# A nanobody against a Flavobacteriaceae HigB toxin

## The starting interface

The starting design was a 124-residue nanobody set against a type II toxin-antitoxin system HigB family toxin from Flavobacteriaceae. All structures and binding outcomes described here were computed, and none was measured.

Target sequence: MRLTNKKILEKLKRKNRGNIPLTKAIDQLIKDINDNNWKNQTELNKTRKDADNVHSDGFYFFNINIHRTMILIEFDDNEATAV

Starting nanobody: QVQLVESGGGLVQTGDSLRLSCAASGRTDGTLMLGWFRQAPGKERELVAAIFLRSGSPYYADFAKGRFTISRDNAKNMLYLRMSSLKPEDTAVYYCAALSERRVGGRKEYIYYWGQGTQVTVSS

Residues are numbered sequentially along each chain, not by an antibody scheme. The binder's CDR1 and CDR2 covered the target's Phe59, Phe61 and Met70, with CDR2 also hydrogen-bonding to target His55 and Asp57. CDR3 lay over target Leu72, Thr81 and Val83, while framework Glu44 formed a salt bridge with target Lys15. Each mutant was made from, and compared with, the best design so far.

## CDR2 and the flanking loops

P58T/E101L left predicted affinity essentially unchanged and was not kept. Neither position, in CDR2 and CDR3 respectively, touched the target steadily before or after mutation.

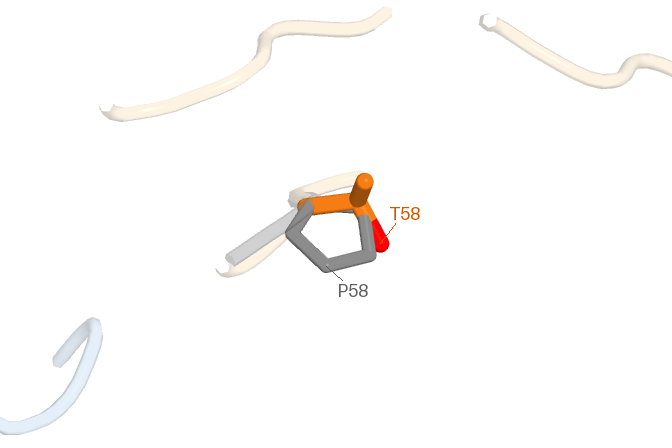
P58T, with no target residue near enough to draw; close-ups show old side chains in gray, new ones in orange and target residues in blue. Throughout, dashed lines are the polar contacts of just the one model drawn; a bond that most other predictions lack is treated as absent in the text.

L32D/Y59W was predicted to bind far worse. Binder Trp59 packed on target Val54 and Phe61 but lacked the tyrosine's hydrogen bond to target Arg68. In CDR1, Asp32 put a charge against the target's Phe59 ring, probably a poor substitute for leucine.

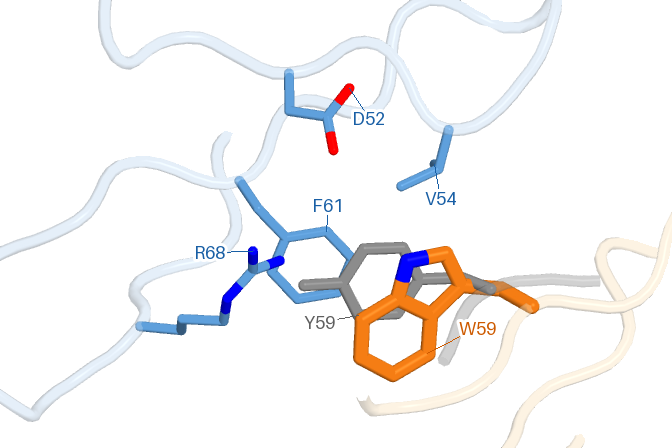
Y59W beside target Val54, Phe61 and Arg68.

S55D/Y112M was predicted to improve binding and became the best design so far. Binder Ser55 had hydrogen-bonded to target Asp57 and the His55 backbone; the aspartate instead packed on and hydrogen-bonded to His55, a plausible partner for a carboxylate. Binder Arg54 gained a hydrogen bond to target Ser56. In CDR3, Met112 only grazed target Val83, where tyrosine had packed, so the benefit may have come from CDR2.

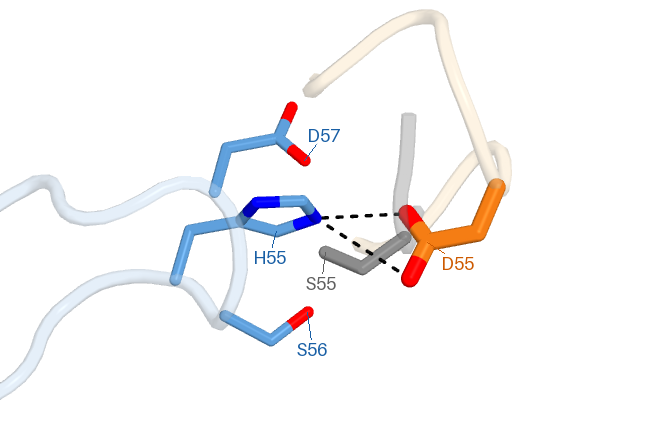
S55D beside target His55, Ser56 and Asp57.

F52S/Y59E sharply decreased predicted affinity, and the complex could not be modelled reliably. Binder Phe52 had covered target Val54, His55 and Phe59, and binder Tyr59 had covered Val54 and Phe61. Small or charged replacements presumably suited this largely nonpolar surface poorly.

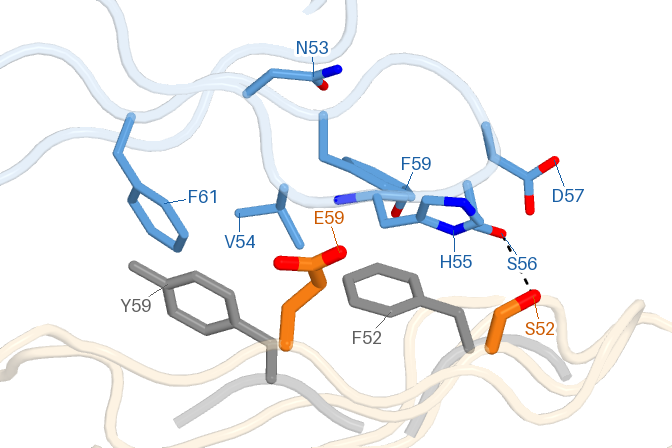
F52S/Y59E near target Val54, His55, Phe59 and Phe61.

D55E/Y59G was much less likely to bind, by the model, and had no dependable placement. Glycine removed the ring that lay on target Phe61, while the longer glutamate may have overshot target His55.

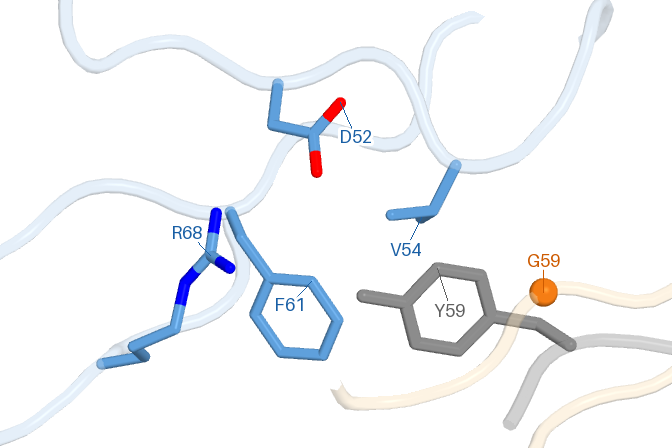
Y59G beside target Val54, Phe61 and Arg68.

Y59G/Y110H was also predicted to impair binding severely. Binder Gly59 made no lasting contact. In CDR3, His110 still packed on target Leu72 and Thr81, but hydrogen-bonded to Thr81 in place of Glu74. Uncovering target Val54 and Phe61 was a likely cost.

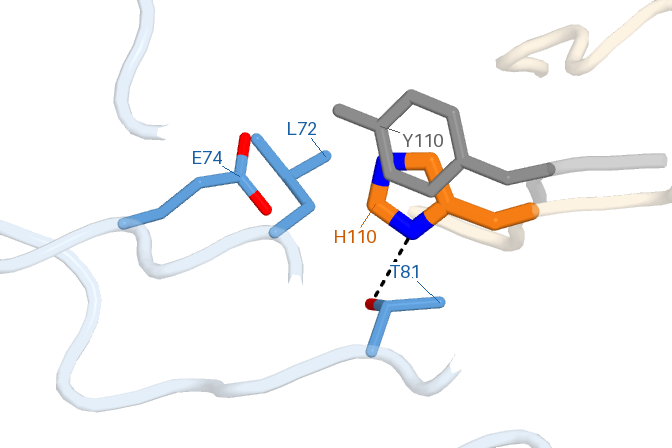
Y110H beside target Leu72, Glu74 and Thr81.

Y59L/L99Y increased predicted affinity and was carried forward. Binder Leu59 kept the packing on target Val54 and Phe61 without the hydrogen bond to Arg68, suggesting that nonpolar fit mattered more than that bond. CDR3 Tyr99 met target Phe59 and Val83, as leucine had. The contacts did not reveal which mutation helped.

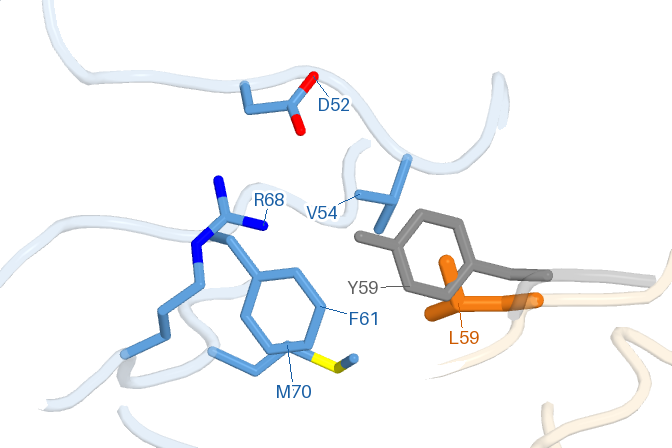
Y59L beside target Val54, Phe61, Arg68 and Met70.

## The His55 edge and the neighboring strands

D55F/Y110L was predicted to bind much worse, with no trustworthy binding mode. Neither new side chain could supply the former hydrogen bonds, from binder Asp55 to target His55 and from binder Tyr110 to target Glu74.

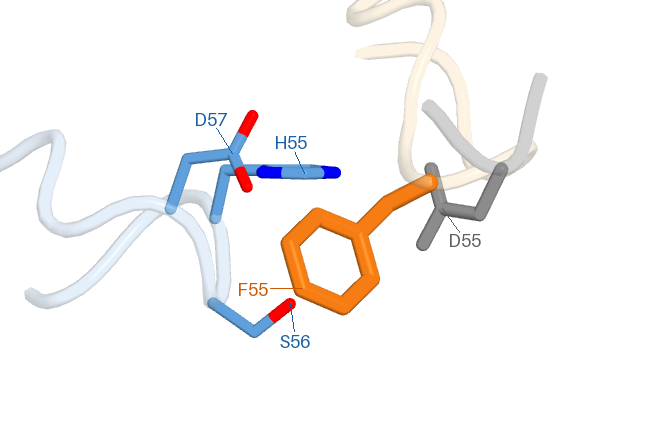
D55F, overlaid on the earlier design's pose, beside target His55, Ser56 and Asp57.

With D55E/L59K, predicted affinity fell steeply and the pose was uncertain. Besides lengthening the acid that faced target His55, the mutant introduced a charge where leucine had packed on target Val54 and Phe61.

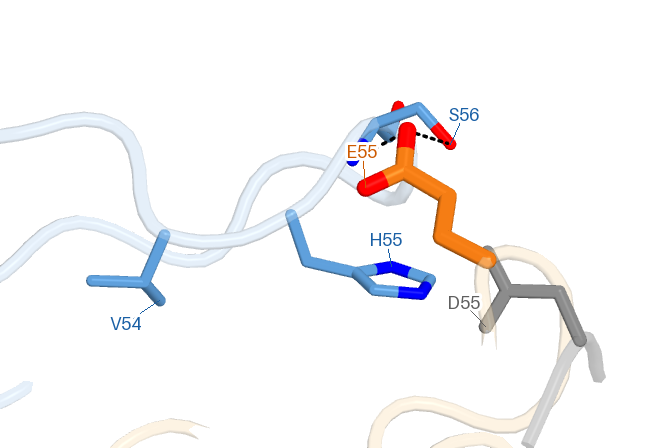
D55E beside target Val54, His55 and Ser56.

R54K/D55E was predicted to impair binding greatly, despite conserving both charges, and gave no reliable complex. Binder Arg54 had hydrogen-bonded to target Ser56 and formed a salt bridge with Asp57, next to binder Asp55 on target His55. This polar cluster probably depended on side-chain length and shape, although D55E was never tested alone.

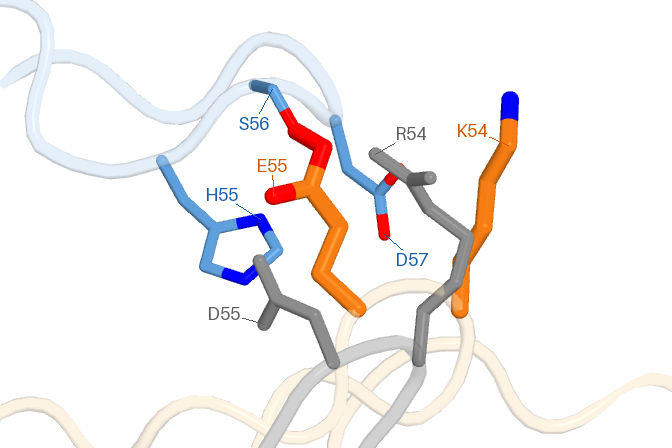
R54K/D55E beside target His55, Ser56 and Asp57.

L59A/Y110R was far less likely to bind, by the model. Binder Ala59 reached target Val54 but no longer Phe61. Binder Arg110 made a salt bridge with target Glu74 and stayed on Leu72, but left Thr81. The new charge pair apparently could not offset the lost packing.

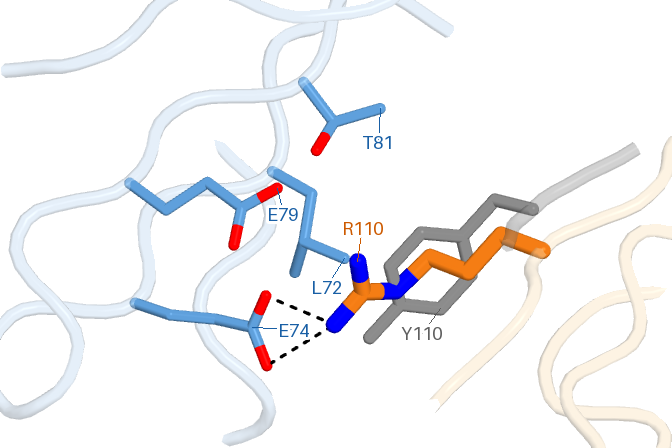
Y110R beside target Leu72, Glu74 and Thr81.

R54V/S57G caused a large decrease in predicted affinity, and the nanobody could not be placed with confidence. Valine could not replace the arginine's bonds to target Ser56 and Asp57, and glycine lacked the hydroxyl of binder Ser57, which had hydrogen-bonded to target His55.

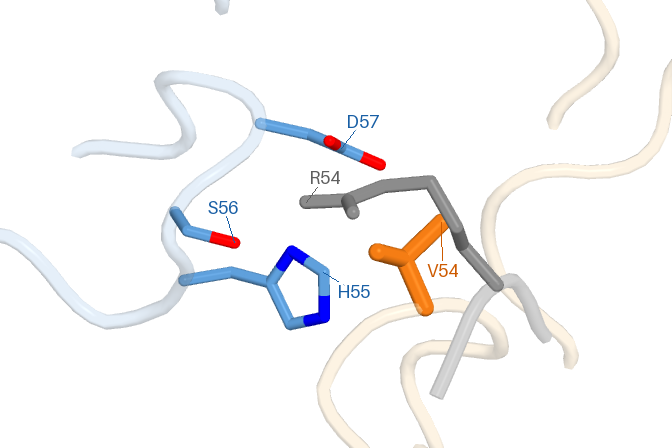
R54V beside target His55, Ser56 and Asp57.

## The hydrophobic face of the sheet

Y99L/Y110F was predicted to bind about equally well and was not adopted. Binder Leu99 retained the contacts with target Phe59 and Val83. Binder Phe110 packed on target Leu72 and Glu74 but lost Thr81 and the hydrogen bond to Glu74, suggesting that the hydroxyl was dispensable.

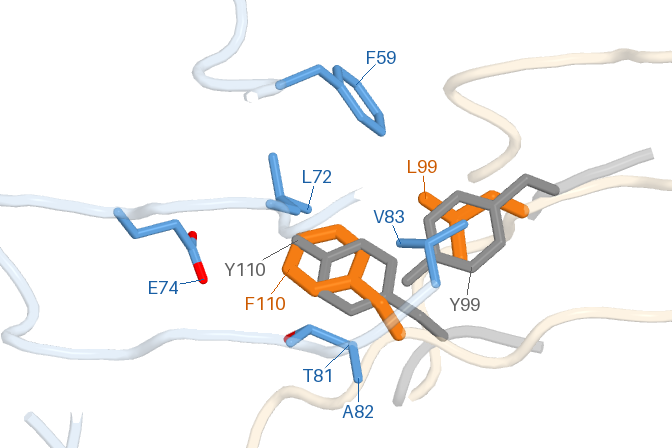
Y99L/Y110F near target Phe59, Leu72, Glu74, Thr81 and Val83.

F52E/M112L was predicted to impair binding heavily and yielded no credible pose. Binder Met112 had hardly reached target Val83, so the likelier cause was the acid replacing binder Phe52, whose ring had rested on target His55 and Phe59, close to the acidic Asp57.

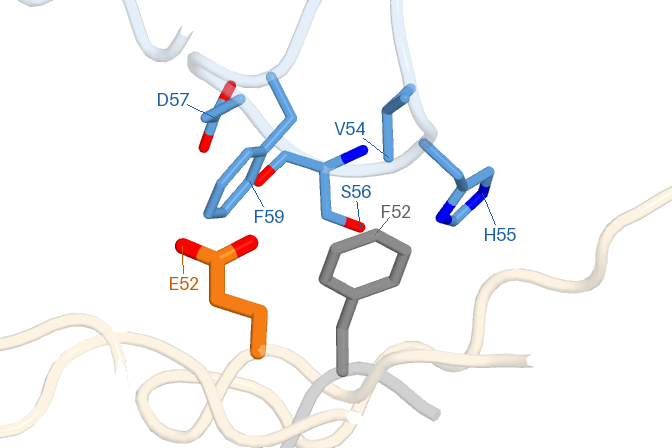
F52E beside target His55, Asp57 and Phe59.

For F52M/L59F, predicted affinity dropped sharply and no placement was dependable. Both positions remained hydrophobic, so shape probably mattered: flexible methionine may not have matched a flat ring against target His55 and Phe59. The mutant also put a bulkier residue where leucine had met target Val54 and Phe61, and the effects could not be separated.

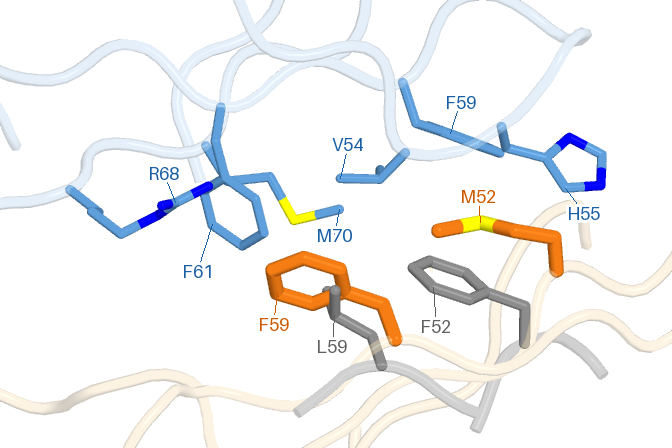
F52M/L59F near target Val54, His55, Phe59 and Phe61.

M33F/Y110F was predicted to bind better and became the best design so far. In CDR1, methionine had packed only on target Met70, whereas Phe33 also reached target Phe59 and Val83. Binder Phe110 kept the packing on target Leu72, Glu74 and Thr81 without the hydrogen bond. The wider nonpolar coverage by Phe33 was a plausible explanation, though that mutation was not isolated.

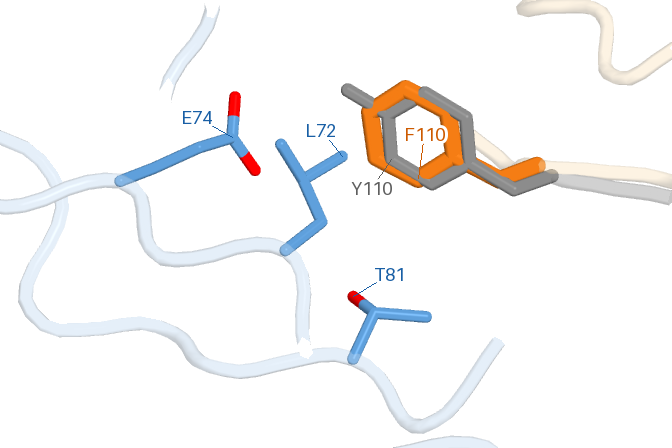
Y110F beside target Leu72, Glu74 and Thr81.

F52V/F110S was much less likely to bind, by the model. Binder Val52 still touched target His55 and Phe59, but Ser110 abandoned target Leu72 and Glu74 and merely brushed Asn5 and Thr81. Binder Leu32 and Leu59 also lost target Phe59 and Phe61, respectively, suggesting that removing both rings shifted the interface.

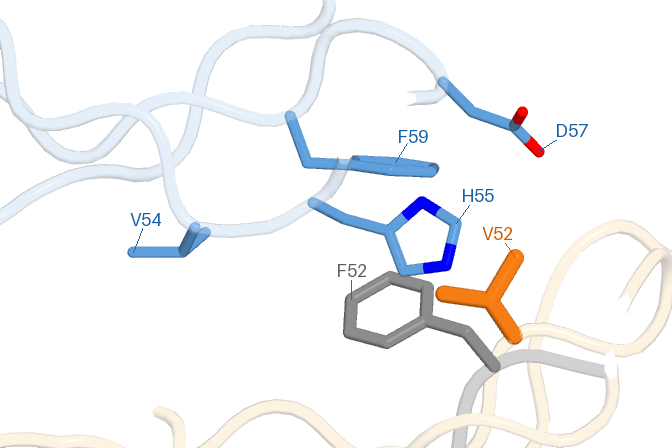
F52V beside target Val54, His55 and Phe59.

L59I/Y99L decreased predicted affinity. Binder Ile59 still packed on target Val54 and Phe61, and Leu99 on target Phe59 and Val83, so the contacts offered no explanation. Y99L had appeared in an earlier neutral mutant, which tentatively implicated isoleucine's different branching.

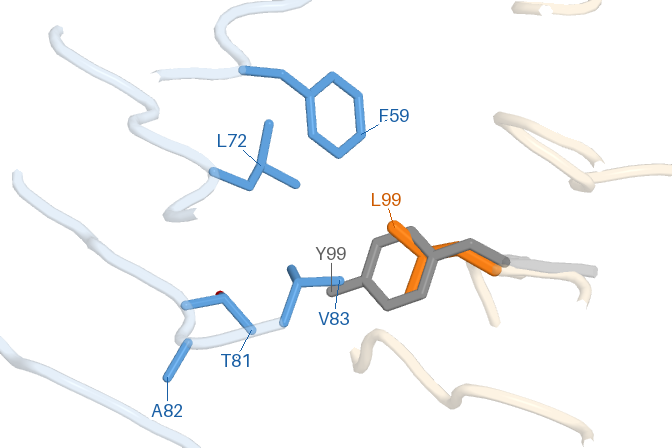
Y99L beside target Phe59, Leu72 and Val83.

F52Y/R54Y was predicted to bind far worse and gave no reliable pose. Binder Tyr54 could not reproduce the arginine's salt bridge with target Asp57, and Tyr52 added a hydroxyl to the ring that had lain on target His55 and Phe59. Either change could have been responsible.

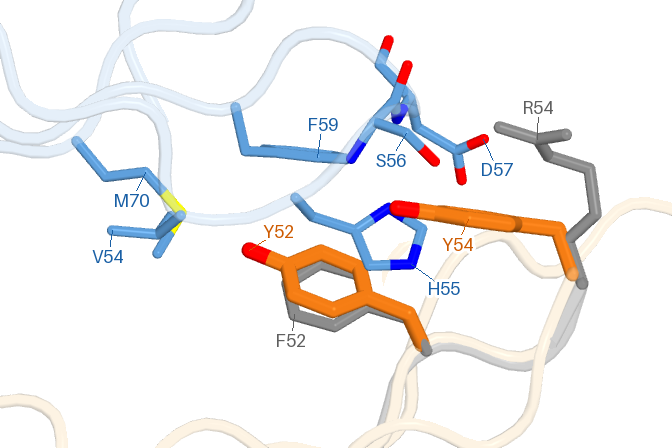
F52Y/R54Y, overlaid on the earlier design's pose, near target His55, Ser56, Asp57 and Phe59.

## What the target wants from a binder

The best design overall carried M33F/S55D/Y59L/L99Y/Y110F/Y112M. It was predicted to bind far better than the starting nanobody, and its interface was modelled with confidence.

Final nanobody: QVQLVESGGGLVQTGDSLRLSCAASGRTDGTLFLGWFRQAPGKERELVAAIFLRDGSPLYADFAKGRFTISRDNAKNMLYLRMSSLKPEDTAVYYCAAYSERRVGGRKEFIMYWGQGTQVTVSS

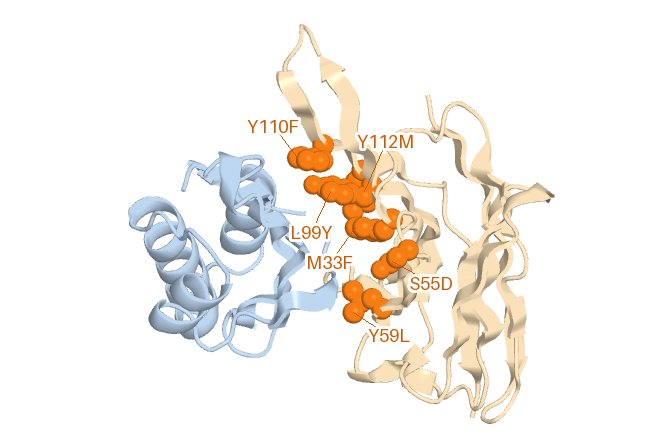
The final complex, with the target in pale blue, the binder in pale orange and side chains that differ from the start as orange spheres.

The predictions favored broad nonpolar coverage of the target's sheet, although paired mutations left individual contributions uncertain. Binder Leu32, Phe33, Phe52 and Tyr99 gathered around target Phe59, with Phe33 extending to Met70 and Val83. Binder position 59 did best as leucine against target Val54 and Phe61, and position 110 as phenylalanine or tyrosine over target Leu72, Glu74 and Thr81.

At the polar edge, the predictions favored binder Arg54 against target Ser56 and Asp57, with binder Asp55 and Ser57 hydrogen-bonding to target His55. Further salt bridges joined binder Glu44 to target Lys15 and binder Lys108 to target Glu74 and Asp77, though neither binder residue was mutated.

The changes to avoid, by the model, were charged or very small residues on the hydrophobic face, replacement of binder Phe52 or Arg54, and a longer or aromatic side chain in place of binder Asp55.